Client: What surface does this minibinder cover on its target, a cupin domain-containing protein from Tomitella?

Target sequence: MTDTSPAPAAIPPIALDTVDWIIVGSGVYLAPLHEIEEGAGTAFLRFDEGAVSHQHTHPAGEEMYVISGKLKVGDVTISAGDYLRTPPGVVHEARALTDAVTLIIVPEPLEFL

Starting binder: SERRRRLERLRAFAKALIGWADRQIERLEERKRNGDDSPEDERELEAAYELRYYASLSFERLERELAQ

This is the structural model for those sequences.
Amino acid sequence: MTDTSPAPAAIPPIALDTVDWIIVGSGVYLAPLHEIEEGAGTAFLRFDEGAVSHQHTHPAGEEMYVISGKLKVGDVTISAGDYLRTPPGVVHEARALTDAVTLIIVPEPLEFL
Amino acid sequence: SERRRRLERLRAFAKALIGWADRQIERLEERKRNGDDSPEDERELEAAYELRYYASLSFERLERELAQ
Repeated sequence: MTDTSPAPAAIPPIALDTVDWIIVGSGVYLAPLHEIEEGAGTAFLRFDEGAVSHQHTHPAGEEMYVISGKLKVGDVTISAGDYLRTPPGVVHEARALTDAVTLIIVPEPLEFL
Repeated sequence: SERRRRLERLRAFAKALIGWADRQIERLEERKRNGDDSPEDERELEAAYELRYYASLSFERLERELAQ
């Protein structure tokens, strides 16, 4: 069987140093990596040292991978290379112990209730 | 242009954050009026106002850039 249609072009990679940031808190910046869709939302989140990000509850939880720096999330400290999943219904604040950059994945879109 | 499309997407995202923050504020203020004023609700309300403030600054900046 031959499929003569060209393969879909790859979505261009996004380099961390090329993104545009929006301010979402004092010393807290966010760069969305794609449009938010039902069931998915992925972004870079950047913190100045000492910044606190207070997240509201996430109905399906949140995944966080630390690209650089060190953060305290709730009672745990995570650093570059670490992965943390926050379960649904758990409210944590994230406090940057250094300048920090993370990748976050929120499986449900921001709800418009 | 590619730059303009990128800025338009960021503006839409900032607006979505404002909308979400507004809905949280509305929900939490209603709970407060009904006598449900837990310390957790107060923290969430403050966080929602903070998000709204900063997302609005971002939205206003993006509006100015797109108006050129």

Consultant: It lays two helices across a largely hydrophobic patch of strands, formed by the target's Ile22, Ile23, Val24, Leu30 and Pro32, with Asp20, His54 and His56 around the margins. Helix 1 contributes Arg6, Leu10, Phe13 and Trp20, and helix 2 contributes Ala47, Leu51, Tyr54, Ser58 and Arg61. Every structure and binding outcome here is a prediction, with no measured affinity behind it. Each variant is compared with the parent, the best design up to that point.

Client: What does Ala14→Arg do in the binder's helix 1?

Consultant: It is predicted to weaken binding greatly. Ala14 only grazes the target's Ile22, and with arginine no reliable complex emerges. A long, charged side chain probably fits poorly beside that hydrophobic residue.

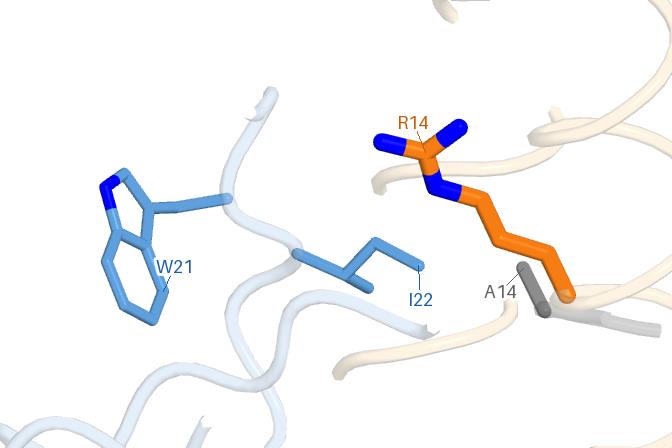
Ala14→Arg near the target's Trp21 and Ile22, with the old side chain gray, the new one orange and target residues blue. In every panel, a dashed line is a polar contact in that particular model; the discussion ignores those that don't recur across predictions.

Client: And Trp20→Tyr, further along that helix?

Consultant: The calculation sees essentially no difference. Tyrosine rests against the target's His56 and Leu110 just as tryptophan does, suggesting that either aromatic ring can cover this spot. The parent keeps Trp20.

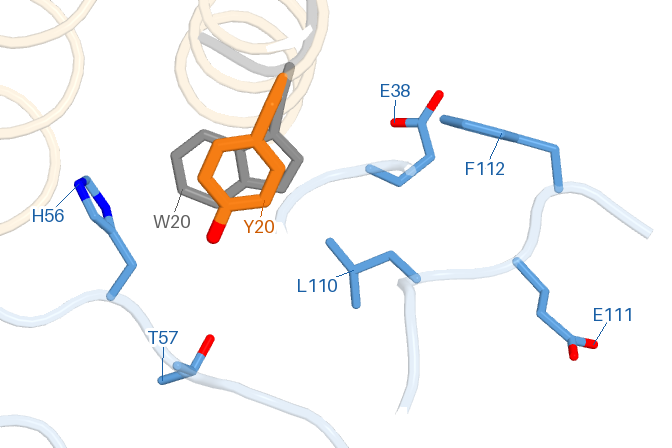
Trp20→Tyr with the target's Glu38, His56, Thr57, Leu110, Glu111 and Phe112.

Client: How about Ala16→Arg/Glu50→Asp, one mutation in each helix?

Consultant: The pair outperforms in silico and becomes the parent. Ala16 has no lasting target contact, whereas arginine forms a salt bridge with the target's Glu35. Asp50 gives up the glutamate's faint touch on Gly25 and Ser26, and the binder's Phe13 leaves Ile36. The new charge pair is a plausible cause, but this variant cannot separate the mutations.

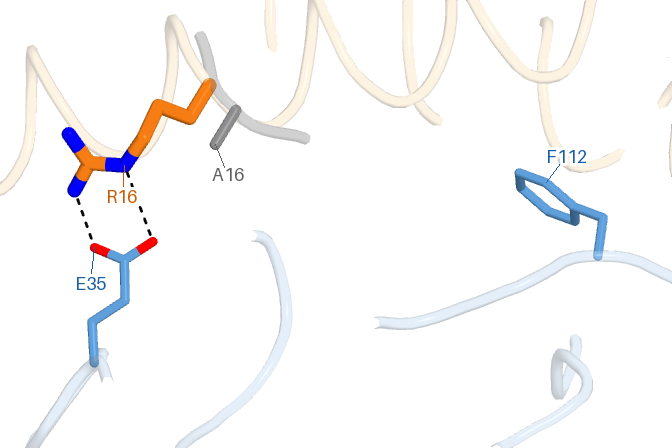
Ala16→Arg with the target's Glu35 and Phe112.

Client: What comes of Glu60→Asp in helix 2?

Consultant: It is predicted to strengthen binding, and it is carried forward. Neither residue holds a contact with the target, so local contacts don't explain the gain. Elsewhere, the binder's Glu44 settles against the target's His56 and Thr57, while Trp20 loses Glu111, perhaps reflecting a small shift in how the helices sit.

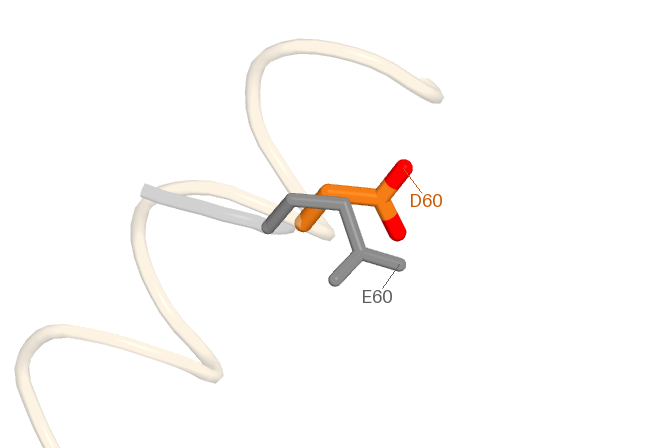
Glu60→Asp, with no target residue near enough to be drawn.

Client: What about Leu51→Tyr, in the middle of helix 2?

Consultant: The calculation disfavors it. Leucine sits against the target's Val24. Tyrosine keeps that contact, reaches His56 and hydrogen-bonds to the backbone of His54, but the binder's Glu44 stops packing against Thr57. The larger ring may disturb the fit nearby, so extra contacts need not mean a better design.

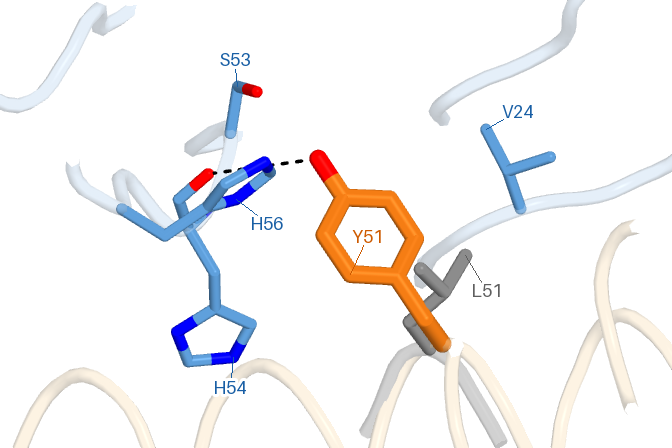
Leu51→Tyr with the target's Val24, Ser53, His54 and His56.

Client: How does Arg6→Lys/Asp50→Tyr fare?

Consultant: It underperforms badly in silico. Lys6 preserves the arginine's salt bridge to the target's Asp20, packs against that residue and adds a hydrogen bond to the backbone of Thr18. Tyr50 reaches His54, where aspartate has no stable partner. These contacts don't account for the drop, and either mutation could be responsible.

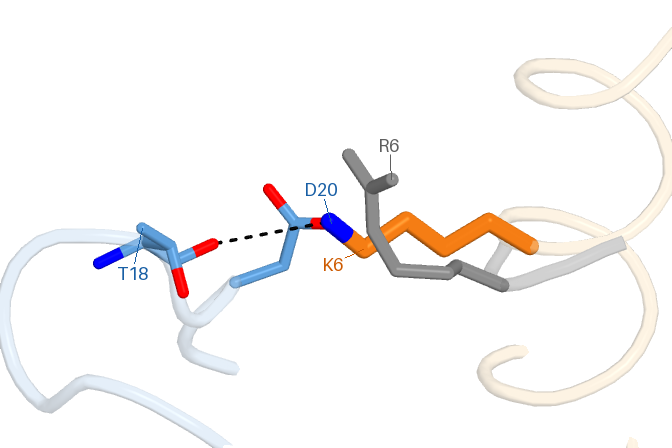
Arg6→Lys with the target's Thr18 and Asp20.

Client: And Asp36→Glu, in the loop between the binder's helices?

Consultant: Predicted binding is weaker. Neither side chain engages the target, although the binder's Glu44 loses its packing on His56. Aspartate often stabilizes turns by bonding to the nearby backbone, so lengthening it might alter the loop, but that is conjecture.

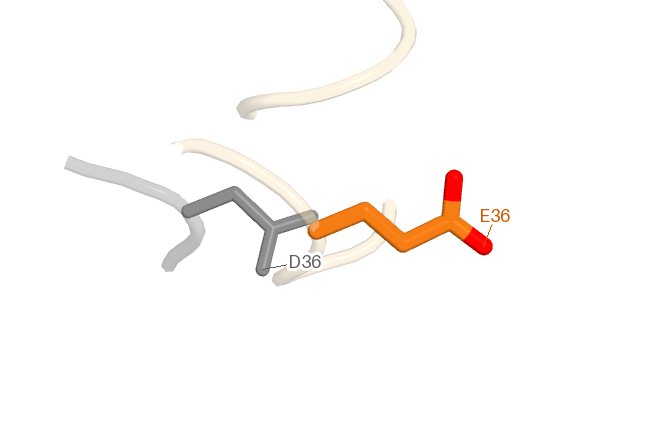
Asp36→Glu, with no target residue within drawing range.

Client: What happens with Glu44→Gly, early in helix 2?

Consultant: This variant is disfavored. The parent's Glu44 lies against the target's His56 and Thr57 and hydrogen-bonds to both the side chain and backbone of Thr57. Glycine trades all that for a backbone hydrogen bond with Leu113, while the binder's Leu7 picks up Asp20. The exchange seems a poor one, and glycine also tends to destabilize helices.

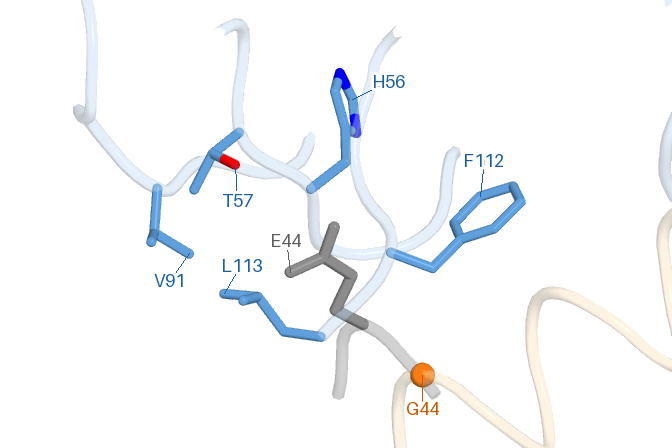
Glu44→Gly with the target's His56, Thr57, Val91, Phe112 and Leu113.

Client: And Glu44→Ser at the same position?

Consultant: Serine also underperforms the parent in silico. It merely brushes the target's His56 and Thr57, and the hydrogen bonds disappear. Together with glycine, this suggests that the position needs glutamate's reach, and that a short polar group is not enough.

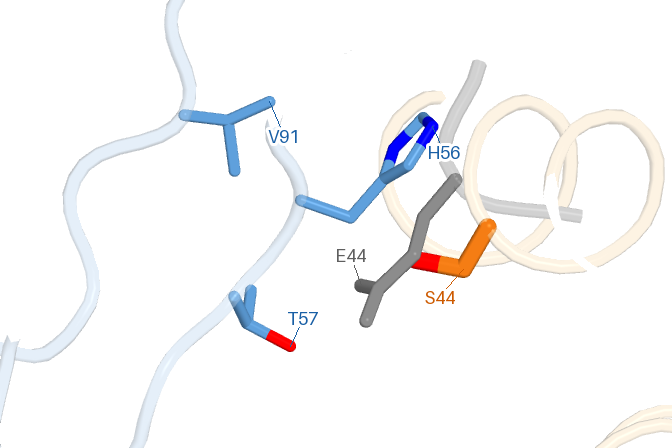
Glu44→Ser with the target's His56, Thr57 and Val91.

Client: What does the calculation make of Arg16→Val?

Consultant: It predicts a large loss of binding. Arg16 lies along the target's Glu35 and Glu38 and pairs its charge with Glu35, while valine holds on to neither. The binder's Phe13 shifts from Glu35 to Ile36, and Glu44 loses its packing on His56 and Thr57. This single mutation supports the idea that a long, positive side chain suits this acidic edge, though valine's low helix propensity may also contribute.

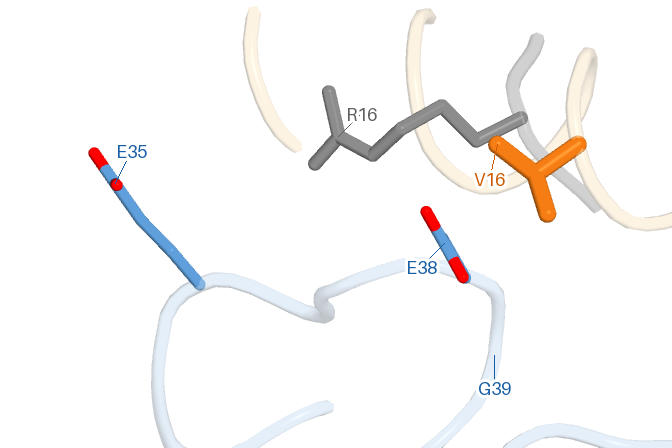
Arg16→Val with the target's Glu35, Glu38 and Gly39.

Client: How does Leu10→Tyr/Arg61→Lys compare?

Consultant: Together they are predicted to weaken binding. Tyr10 retains leucine's contacts with the target's Asp20, Ile22 and Pro32, adding Ala31 and a hydrogen bond to the Asp20 backbone. Lys61 drops the arginine's hydrogen bond to the backbone of Trp21. The binder's Arg3 and Leu7 also engage Asp20, while Glu44 stops packing on Thr57. The losses may outweigh the gains, but neither mutation can be blamed individually.

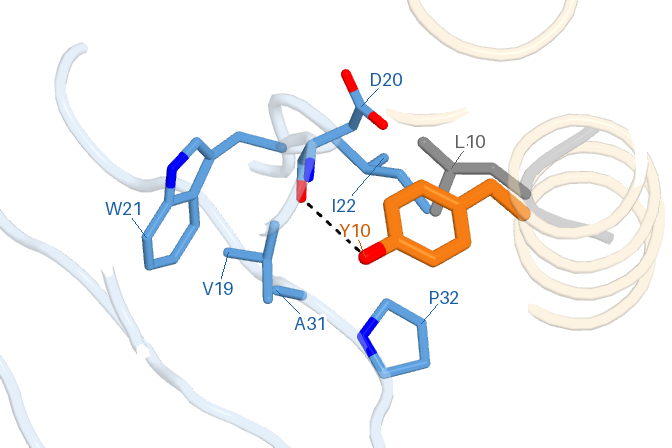
Leu10→Tyr with the target's Val19, Asp20, Trp21, Ile22, Ala31 and Pro32.

Client: What about Ala55→Gln in helix 2?

Consultant: It is strongly disfavored by the calculation. Alanine just skims the target's Ile23, and the glutamine variant cannot be placed on the target with confidence. There is probably too little room over this strand for a long, polar side chain.

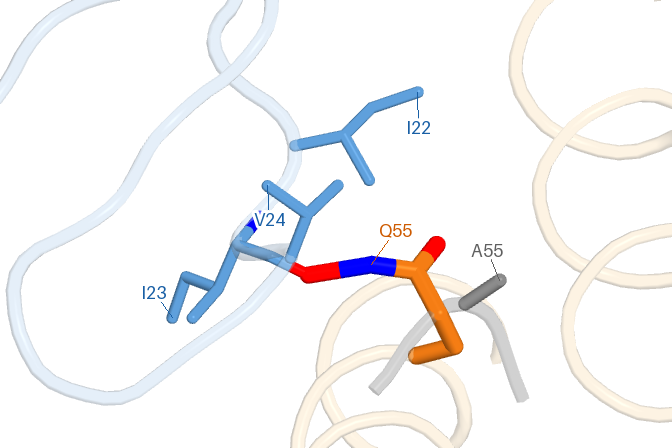
Ala55→Gln with the target's Ile22, Ile23 and Val24.

Client: And Ala47→Arg/Ser58→Leu, both in that helix?

Consultant: This variant falls far below the parent in silico. Ala47 normally nestles against the target's His54, while Ser58 rests on Ile22 and hydrogen-bonds to the backbone of Ile23. With both enlarged, no dependable binding arrangement is found. Crowding is a reasonable guess, at either site or both.

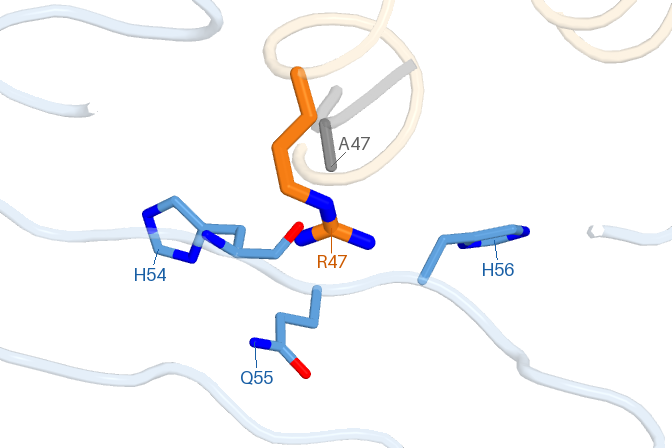
Ala47→Arg with the target's His54, Gln55 and His56.

Client: What is the outcome for Glu44→Ala/Ala47→Lys?

Consultant: Binding is predicted to be much weaker. Ala44 gives up the target's His56 and Thr57, hydrogen bonds included, and meets Phe112 and Leu113. Lys47 stays on His54, adds Phe112 and bonds to the backbone of Gln55, while the binder's Gln24 also reaches Phe112. Losing glutamate fits the earlier results at position 44, so the lysine's share is uncertain.

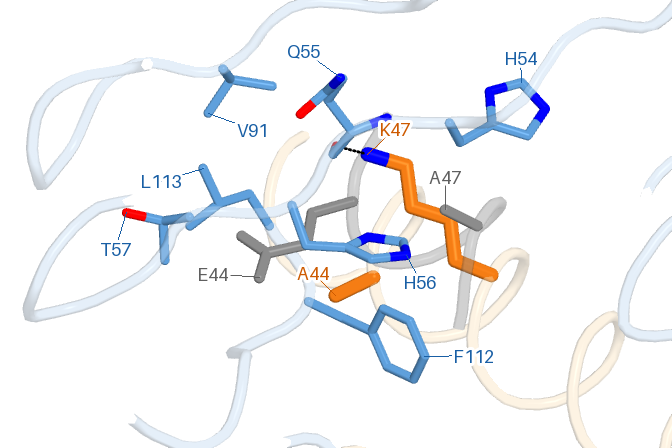
Glu44→Ala/Ala47→Lys with the target's His54, Gln55, His56, Thr57, Val91, Phe112 and Leu113.

Client: How does Ala55→Thr do?

Consultant: The calculation favors it, making this the new parent. Where alanine skims only the target's Ile23, threonine lightly touches Ile22, Ile23 and Val24. Such faint contacts are only a partial explanation, but a compact side chain may fill a shallow gap that cannot take glutamine.

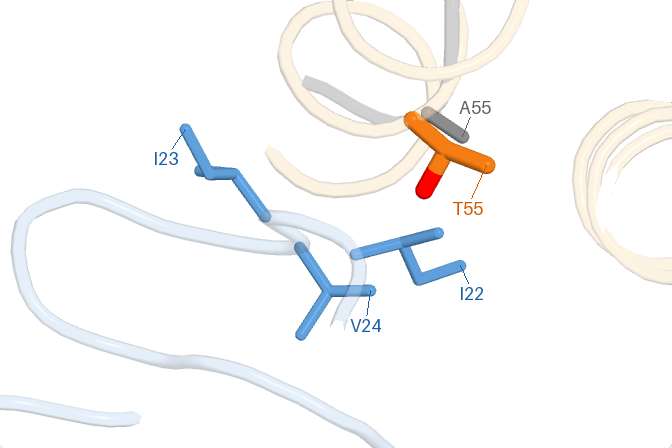
Ala55→Thr with the target's Ile22, Ile23 and Val24.

Client: With Thr55 in place, what does Leu51→Tyr do?

Consultant: It again underperforms in silico. In this parent, leucine touches both Val24 and His56 of the target. Tyrosine keeps only Val24, which the binder's Thr55 now also packs against. Tyrosine's contacts differ between the two backgrounds while the outcome repeats, suggesting that leucine's shape suits this space better.

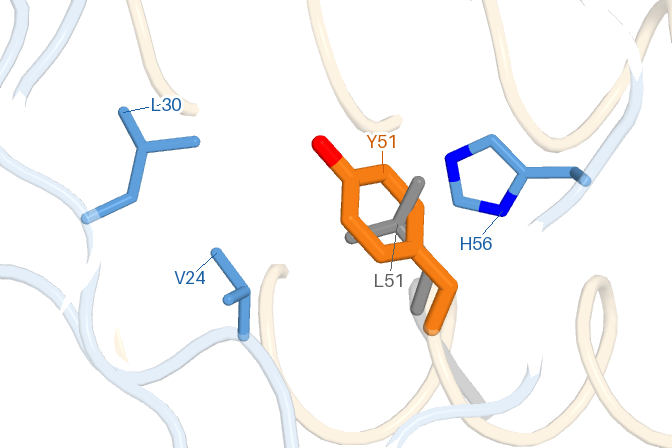
Leu51→Tyr with the target's Val24, Leu30 and His56.

Client: And Phe13→Val in helix 1?

Consultant: That mutation is predicted to weaken binding. The phenylalanine spans the target's Ile22, Leu30, Pro32 and Glu35, but valine reaches only Pro32. The binder's Arg16 also loses its packing on Glu35, and Trp20 comes away from Glu38 and Gly39. The broad ring seems both to cover the hydrophobic patch and to help seat the helix.

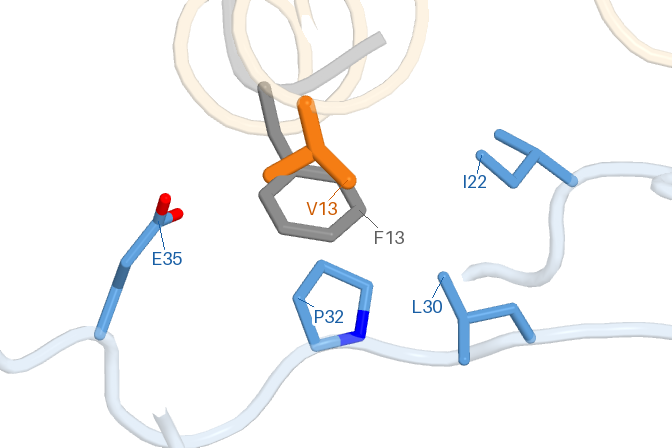
Phe13→Val with the target's Ile22, Leu30, Pro32 and Glu35.

Client: What about Ser58→Ile?

Consultant: The calculation disfavors it heavily. Serine fits against the target's Ile22 and bonds to the backbone of Ile23, whereas isoleucine yields no credible complex. It has no hydroxyl and is bulkier, and either difference could matter. Leucine shares both traits, so position 58 may also have contributed to the result for Ala47→Arg/Ser58→Leu.

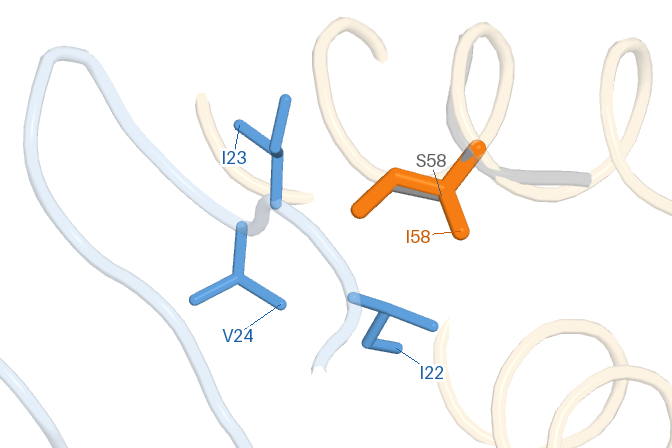
Ser58→Ile, overlaid on the parent's pose, with the target's Ile22, Ile23 and Val24.

Client: Which design comes out best overall?

Consultant: The one carrying Ala16→Arg/Glu50→Asp/Ala55→Thr/Glu60→Asp. It far outperforms the starting binder in silico, and its interface is predicted with confidence.

Final binder: SERRRRLERLRAFAKRLIGWADRQIERLEERKRNGDDSPEDERELEAAYDLRYYTSLSFDRLERELAQ

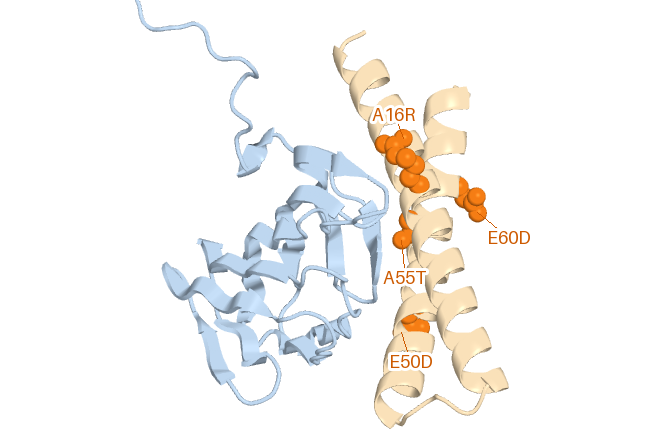
The whole final complex, with the target pale blue, the binder pale orange and side chains that differ from the start as orange spheres.

Client: So what does this target want from a binder?

Consultant: The predictions favor a close hydrophobic fit over the strands, with polar anchors around it. The binder's Leu10 and Phe13 cover the target's Ile22 and Pro32, with position 13 preferring a large ring to valine. Leu51 suits Val24 and His56 better than tyrosine does, and Tyr54 lies along Ile23 through Ser26. Position 20, beside His56, appears to accept tryptophan or tyrosine.

At the rim, the favored design sets positive side chains against the target's acids: Arg6 with Asp20, Arg16 with Glu35 and Arg23 with Glu38. The binder's Glu44 and Arg27 hydrogen-bond to Thr57. Of these anchors, only Arg16 and Glu44 have support from single mutations. Away from the interface, aspartate is preferred to glutamate at positions 36 and 60, for unclear reasons.

Where the helices lie close to the target, the calculation favors small residues: alanine at 14, threonine at 55, serine at 58 and, less certainly, alanine at 47. It argues against long or bulky side chains at those positions, and against shortening Phe13, Arg16 or Glu44.